The target is a glutaredoxin family protein from Exiguobacterium.

Target sequence: MKITVYTSENCTFCKLQKEFMLEKGLNYTNVNIYESKEKFDAFKSEDGIGTPLTIVEKDNGEKVKIHGFNLLEIEKQLQLSDNN

Starting minibinder sequence: MELLEKLLEVGDRVYEESGFKYEEIMNSEDLMEELYKKYIEKLKKEGVSVEEVREFLERYKNSSDPEIRRELRKRGYFLRLLFAYTVVKSLQQ

This is the structural model for those sequences.
Amino acid sequence: MKITVYTSENCTFCKLQKEFMLEKGLNYTNVNIYESKEKFDAFKSEDGIGTPLTIVEKDNGEKVKIHGFNLLEIEKQLQLSDNN
Amino acid sequence: MELLEKLLEVGDRVYEESGFKYEEIMNSEDLMEELYKKYIEKLKKEGVSVEEVREFLERYKNSSDPEIRRELRKRGYFLRLLFAYTVVKSLQQ
Repeated sequence: MKITVYTSENCTFCKLQKEFMLEKGLNYTNVNIYESKEKFDAFKSEDGIGTPLTIVEKDNGEKVKIHGFNLLEIEKQLQLSDNN
Repeated sequence: MELLEKLLEVGDRVYEESGFKYEEIMNSEDLMEELYKKYIEKLKKEGVSVEEVREFLERYKNSSDPEIRRELRKRGYFLRLLFAYTVVKSLQQ
């Protein structure tokens, strides 16, 4: 499973996403969309509208895009629910 | 817990008065920030200090308290987002 999170620096939802990933011990690649044109273009190619955008590429080849800080979808797709 | 109930009730009022769905809020940081500011102002009017909010939210963040988890599940995802948002905002100064 490969996780990529597209972020920006003045983004509170991005901070929430990063903190959640760290608390759960998840490895992910952070891509700051304003660091370069290439990174911004990659974000747009994933249909990026705002940050955070989380891309989950599962081992079975399934690719899931999670827009915003969506706790339900993040927990579901990453199978991390201690609350269920 | 009286403080937990007050934090939840004020949060519910902010959500209801907004007229937006959770899905709209979670995709707009500008909207979330507006609702956060309303939340803090309402808490101040009800006499809840910033220190009380911070201490409670730190306990929430690190708590395995089943009552807190159960009450938040009853209230849905906006309240979970609001509490997490408030913790991050209070730590950044």

All structures and binding effects here are computed predictions, with no experimental measurements behind them.

## Candidate 1: Tyr85Glu

Tyr85, on the binder's sixth helix, rests against target Thr12, Phe13 and Leu16. Tyr85Glu is expected to lower affinity for the target, so the starting sequence remains the working design. The mutant has no reliably predicted binding position. A charged carboxylate is probably a poor substitute for an aromatic ring on this largely nonpolar patch.

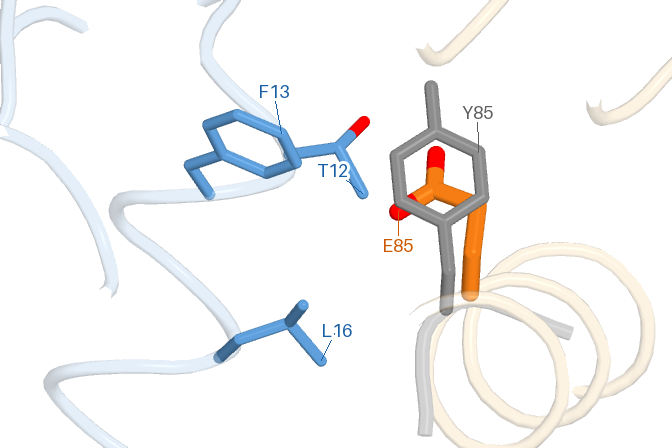
Tyr85Glu overlaid on the earlier pose, with the old side chain gray, the new one orange, and target Thr12, Phe13 and Leu16 blue. Only one of the repeated predictions is pictured each time, with dashes for its possible hydrogen bonds; a bond that most other predictions lack is treated as absent in the text.

## Candidate 2: Leu81Ile

Leu81, a turn away on the same binder helix, touches target Phe13 and Phe69. Honestly, the Leu81Ile mutant looks like an improvement in predicted binding, and it becomes the working design. Ile81 meets target Phe69 and Leu71, while binder Tyr22 gains packing against target Leu72 and hydrogen bonds to the backbone of Leu71 and Leu72. Moving the side chain's branch point may let the binder settle more snugly while staying hydrophobic.

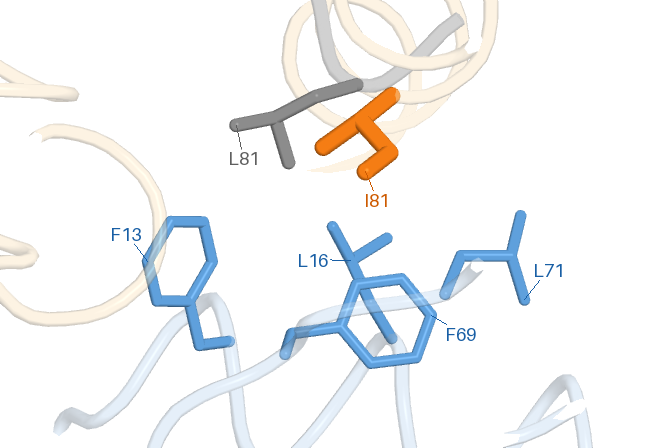
Leu81Ile beside target Phe13, Leu16, Phe69 and Leu71.

## Candidate 3: Met26Tyr, Tyr77Met

Met26, on the binder's second helix, touches target Phe13, Phe69 and Asn70 and shares a backbone hydrogen bond with Phe69. Binder Tyr77 lies against target Leu71, Leu72 and Glu75, hydrogen bonding to the last. Computationally, the double mutant binds less favorably than the working design and is dropped.

Tyr26 adds a hydrogen bond to target Asn70 but leaves Phe13, and Met77 keeps only the two leucines. Binder Tyr22 also loses target Leu72. These losses plausibly outweigh the new bond, though neither mutation can be singled out.

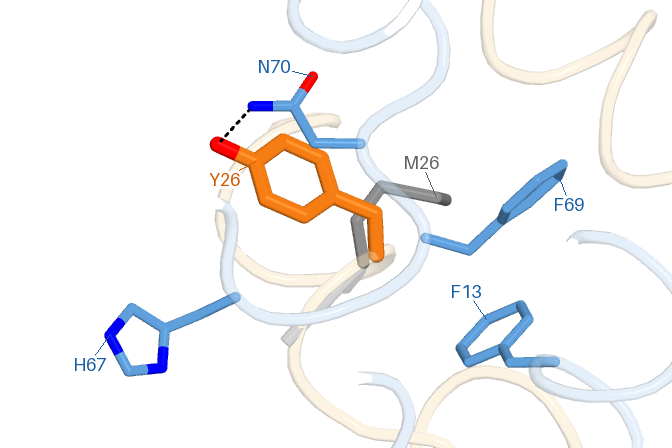
Met26Tyr beside target Phe13, His67, Phe69 and Asn70.

## Candidate 4: Met32Glu, Arg73Tyr, Tyr85Val

Binder Met32, on the third helix, touches target Phe13, within the patch that binder Tyr85 covers. Arg73, on the binder's fifth helix, grazes the target's tail, Asp82 to Asn84. Bottom line on this trio: much poorer predicted binding, and it is discarded. No dependable complex emerges. Adding charge and removing a ring around target Phe13 may both hurt.

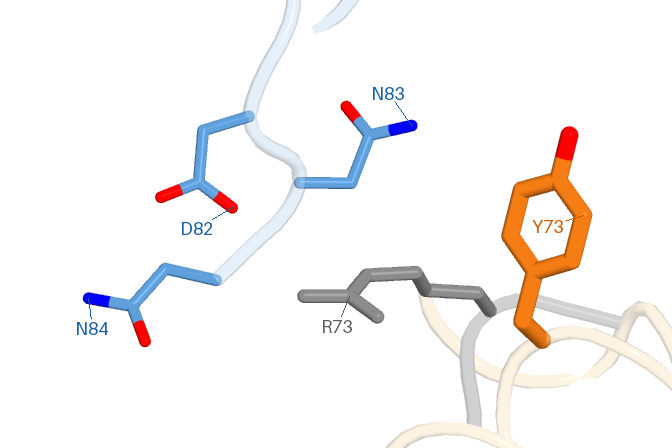
Arg73Tyr overlaid on the earlier pose, near target Asp82, Asn83 and Asn84.

## Candidate 5: Tyr22Phe, Met26Ala, Tyr85Arg

Binder Tyr22 hydrogen bonds to target Asn70 and the backbone of Leu71 and Leu72. Binder Met26 and Tyr85 both reach target Phe13. Scoring these mutations suggests far poorer binding in the model, and the working design stands. The mutant's placement is uncertain. Phenylalanine lacks tyrosine's hydrogen-bonding hydroxyl, and arginine brings charge to a nonpolar patch, so there is more than one plausible cause.

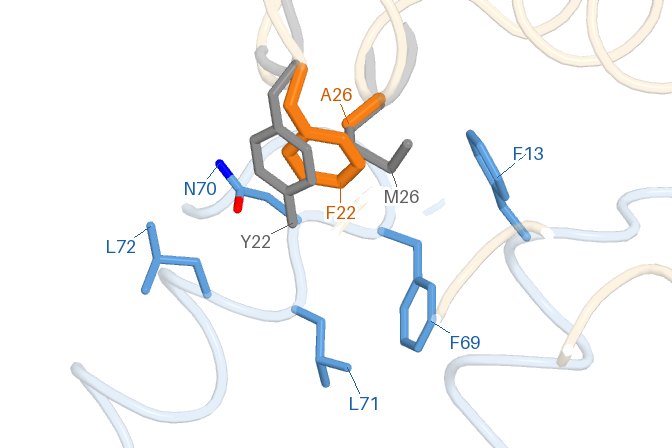
Met26Ala and Tyr22Phe overlaid on the earlier pose, near target Phe13 and Phe69 through Leu72.

## Candidate 6: Arg73Glu, Arg80His, Lys89Arg

In the binder, Arg73 brushes the target's tail, Arg80 forms a salt bridge with target Glu75, and Lys89 touches target Thr12. Together the mutations are expected to lower affinity sharply, and none is kept. The new contacts cannot be read with confidence. Removing two positive charges near target Glu75 and Asp82, and adding a negative one, likely spoils the charge match.

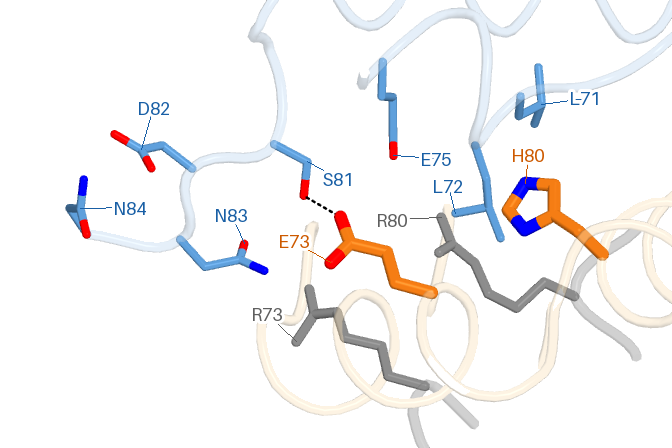
Arg80His and Arg73Glu near target Leu71, Glu75, Asp82 and Asn84.

## Candidate 7: Tyr22Arg

Besides making its hydrogen bonds, binder Tyr22 sits against target Asn70 and Leu72, where a loop enters a helix. The Tyr22Arg mutant looks like a big step backward in predicted binding, so tyrosine stays. The model finds no convincing fit. Arginine can donate hydrogen bonds, but its flexible, charged chain probably cannot replace a rigid ring whose hydroxyl also accepts them.

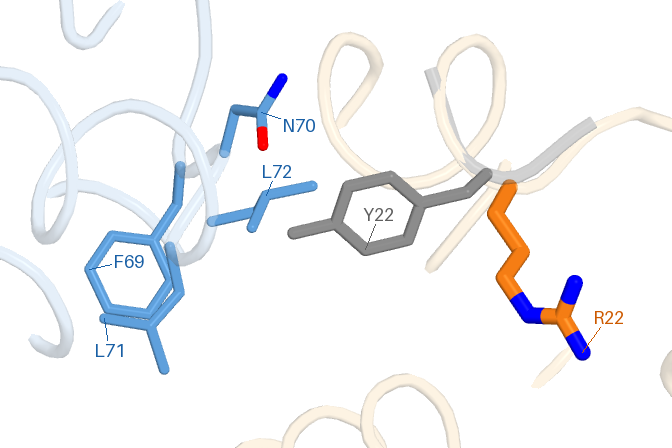
Tyr22Arg overlaid on the earlier pose, near target Phe69 through Leu72.

## Candidate 8: Met26Gln, Tyr77Ile

Binder Met26 contacts target Phe13, Phe69 and Asn70, while binder Tyr77 spans target Leu71, Leu72 and Glu75. Computationally, this pair binds much less favorably than the working design and is set aside. There is no trustworthy bound structure. Glutamine adds polarity beside two aromatic rings, and isoleucine cannot hydrogen bond to the glutamate; either could contribute.

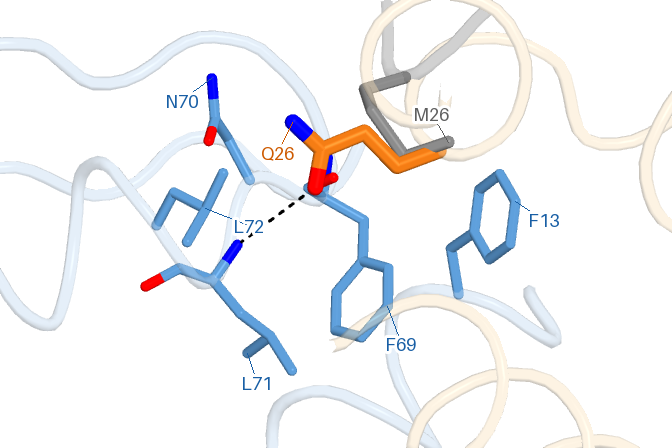
Met26Gln near target Phe13 and Phe69 through Leu72.

## Candidate 9: Glu23Ile, Glu29Lys, Ile81Val

Binder Glu23 hydrogen bonds to target Asn70 and lies near the like-charged target Glu73. Binder Glu29 nestles against target Cys11 to Phe13, bonding to the Thr12 side chain and the backbone of Thr12 and Phe13. Binder Ile81 touches target Phe69 and Leu71. Bottom line on these mutations: far poorer modelled binding, so the working design holds.

No clear binding arrangement is found. A carboxylate suits the exposed backbone NH groups at the start of a helix, so losing Glu29 is a reasonable suspect, although it is not tested alone.

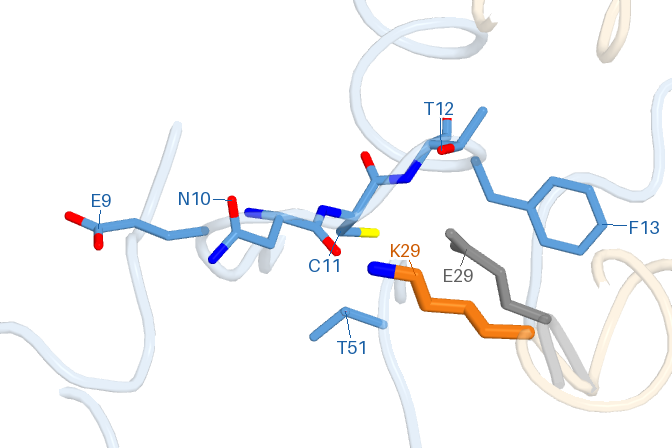
Glu29Lys overlaid on the earlier pose, near target Cys11, Thr12, Phe13 and Thr51.

## Candidate 10: Tyr22Asn, Tyr77Ile

Both binder tyrosines touch target Leu72 and make hydrogen bonds nearby. Scoring the pair suggests poorer predicted binding, and both tyrosines stay. Asn22 makes no lasting contact, Ile77 holds target Leu71 and Leu72 but loses Glu75, and binder Ile81 slips off target Leu71. The shorter side chains seem unable to combine packing and hydrogen bonding as the tyrosines do.

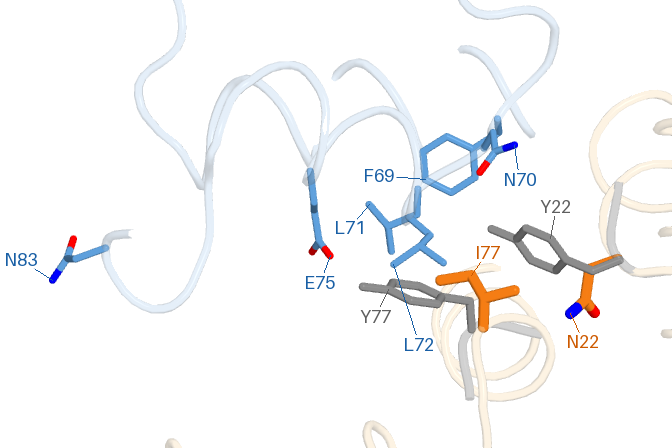
Tyr77Ile and Tyr22Asn near target Asn70, Leu71, Leu72 and Glu75.

## Candidate 11: Asn27Ser, Ser28Asn

Asn27 ends the binder's second helix against target His67, and Ser28, in the following loop, skims target Phe13. Asn27Ser with Ser28Asn is expected to raise affinity, and both enter the working design. Ser27 still meets the histidine and Asn28 still only skims the phenylalanine, so the contacts do not explain the gain.

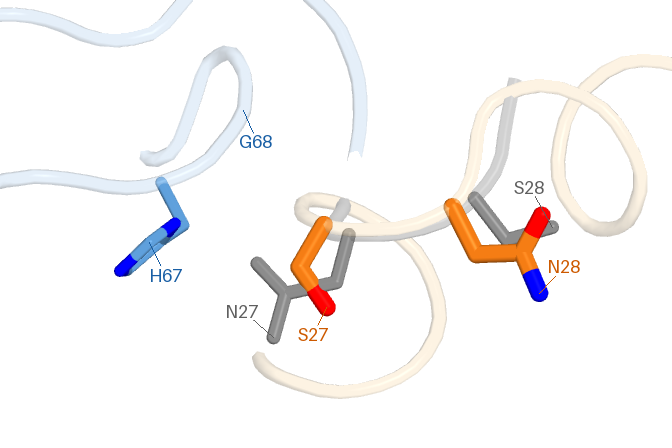
Asn27Ser and Ser28Asn near target His67 and Gly68.

## Candidate 12: Glu29Leu, Gln92Met

Binder Glu29 hydrogen bonds to target Thr12 and Phe13, whereas Gln92, near the binder's end, hardly reaches target Thr12 and Lys15. Honestly, this mutant looks like a major setback in the predictions, and it is dropped. It cannot be placed reliably. Leucine's side chain accepts no hydrogen bonds, which again points toward Glu29 without clearing Gln92Met.

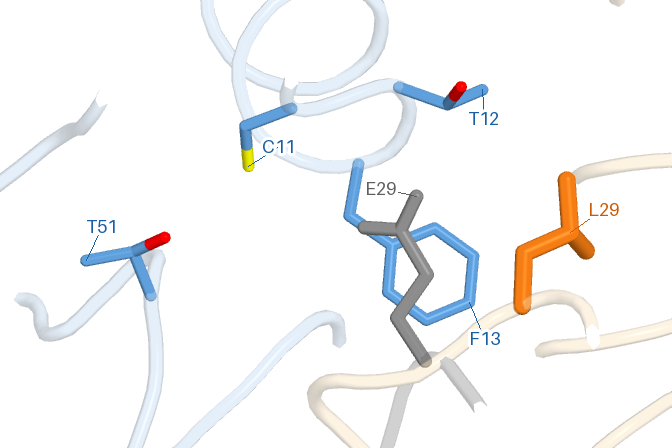
Glu29Leu near target Cys11, Thr12, Phe13 and Thr51.

## Candidate 13: Tyr39Phe

Tyr39, on the binder's third helix, has no persistent contact with the target. Computationally, the binder carrying Tyr39Phe binds comparably to the working design, which stays unchanged. Phe39 makes none either, so the hydroxyl appears unimportant for binding here.

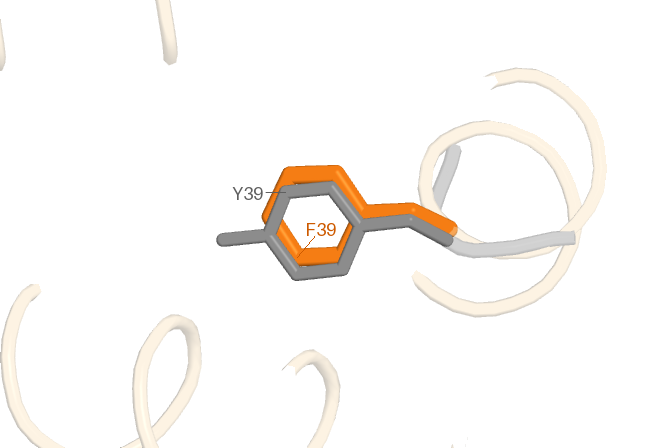
Tyr39Phe, with no target residue close enough to draw.

## Candidate 14: Tyr22Ser, Met26Asn

Binder Tyr22 engages target Asn70 to Leu72, and binder Met26 now lies against target Phe69 and Asn70. Bottom line on the pair: much weaker predicted binding, and neither is adopted. Ser22 loses steady contact, Asn26 retains only the backbone bond to target Phe69, and binder Ser27 leaves target His67. These small polar residues probably leave the second helix too little surface against the target.

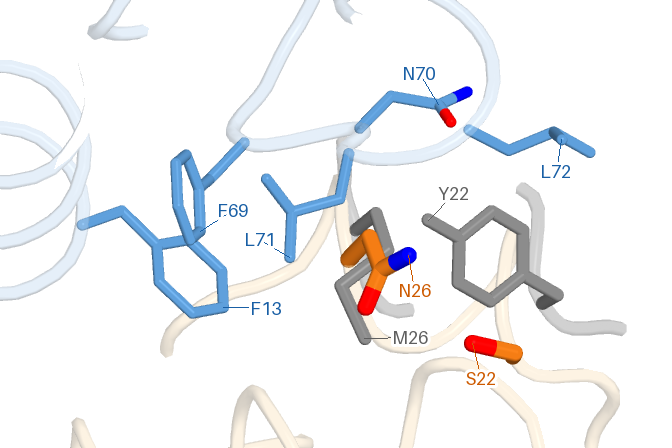
Met26Asn and Tyr22Ser near target Phe13 and Phe69 through Leu72.

## Candidate 15: Arg73Thr, Arg80Asn

In the working design, both arginines form salt bridges with target Asp82, and Arg80 also pairs with target Glu75. Scoring these mutations suggests a steep drop in computed affinity, so the arginines remain. Neither replacement keeps a steady contact, and binder Tyr22 loses target Asn70 and its bond to the Leu72 backbone. As with candidate 6, this acidic edge seems to favor positive partners.

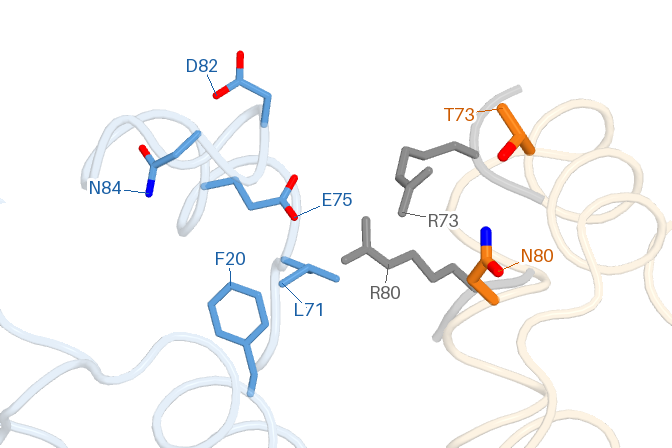
Arg80Asn and Arg73Thr near target Leu71, Glu75, Asp82 and Asn84.

## Candidate 16: Ser64Gly

Ser64 sits in a binder loop with no regular target contact. Ser64Gly is expected to leave affinity about intact and is not carried forward. Gly64 does not engage the target either, which likely explains the indifference.

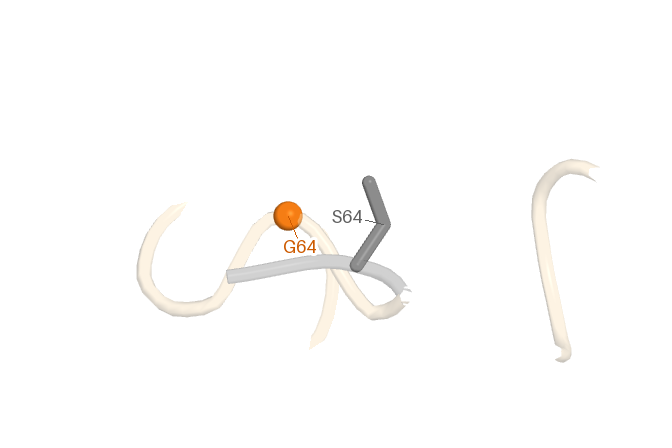
Ser64Gly, with no target residue in drawing range.

## Candidate 17: Met26Ala, Lys45Arg, Pro66Lys

Binder Met26 touches target Phe69 and Asn70, while Lys45 and Pro66, on the binder's third and fifth helices, have no stable target contacts. The triple mutant looks like an improvement in modelled binding and becomes the working design.

Ala26 stops packing against target Phe69 but keeps the backbone bond to it and the Asn70 contact. Arg45 and Lys66 stay off the interface, and binder Ile81 gains target Phe13. Alanine may allow a closer fit, though the other two mutations could act indirectly. Its presence in candidate 5 suggests that the tyrosine replacements drove that loss.

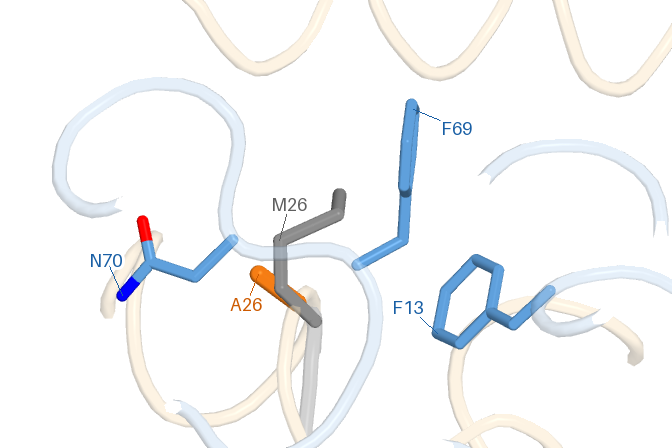
Met26Ala beside target Phe13, Phe69 and Asn70.

## Candidate 18: Lys44Arg

Lys44, on the binder's third helix, makes no sustained target contact. Computationally, Lys44Arg binds about as well as the working design, which keeps its lysine. Arg44 preserves the charge and also stays clear of the target, so presumably little changes.

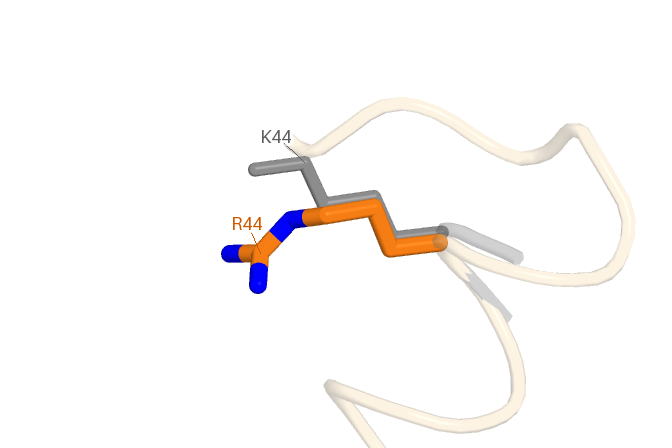
Lys44Arg, with no target residue near enough to show.

## Candidate 19: Ile81Arg

Binder Ile81 sits among target Phe13, Phe69 and Leu71. Bottom line on Ile81Arg: far poorer predicted binding, and isoleucine stays. The model settles on no credible complex. Burying a long, charged side chain in this hydrophobic cluster is probably too costly.

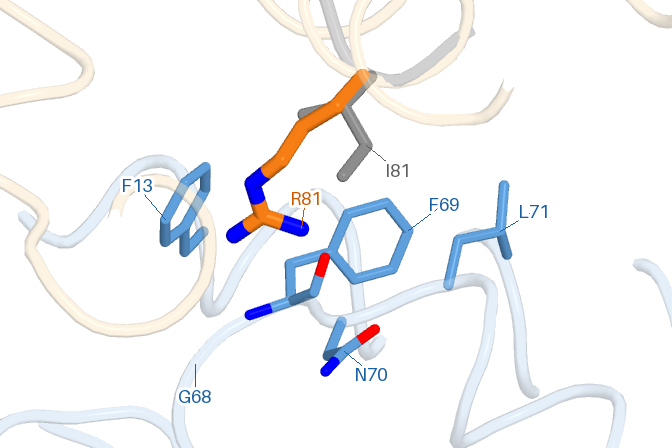
Ile81Arg overlaid on the earlier pose, near target Phe13, Phe69 and Leu71.

## The best design and what the predictions favor

Final minibinder sequence: MELLEKLLEVGDRVYEESGFKYEEIASNEDLMEELYKKYIEKLKREGVSVEEVREFLERYKNSSDKEIRRELRKRGYFLRILFAYTVVKSLQQ

The best design is candidate 17, which carries Met26Ala, Asn27Ser, Ser28Asn, Lys45Arg, Pro66Lys and Leu81Ile. It is predicted to bind far better than the start, with a confidently modelled interface.

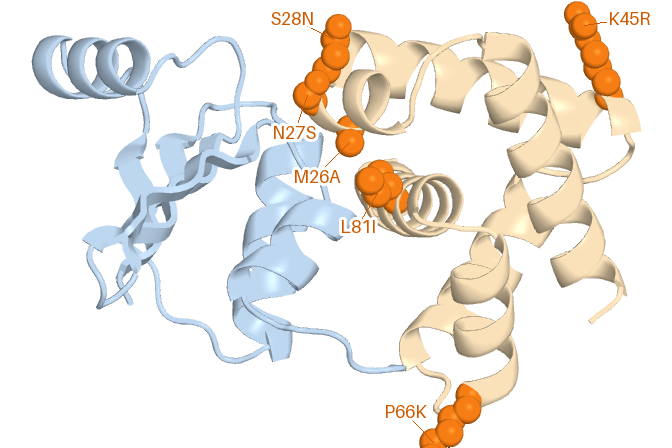
The final complex, with the target pale blue, the binder pale orange and side chains that differ from the start as orange spheres.

The predictions favor a nonpolar center. At binder position 81, isoleucine fits target Phe13, Phe69 and Leu71 and outperforms leucine. Binder Tyr85 lays an aromatic ring over target Thr12, Phe13 and Leu16, supported by binder Met32, Ala84 and Val88.

Around that center, they favor well-placed polar groups: binder Tyr22 bonding to target Asn70 through Leu72, binder Glu29 capping the target helix at Thr12 and Phe13, and binder Tyr77 and Arg80 meeting target Glu75, with binder Arg73 near the tail. Of these, only Tyr22 is tested alone. Small residues work at binder positions 26 and 27, where the bond to target Phe69 comes from the backbone.

The predictions argue against charge at binder positions 81 and 85, replacing the interface tyrosines, giving up the carboxylate at 29, and removing both arginines facing the target's acidic edge. Single mutations away from the interface make little predicted difference.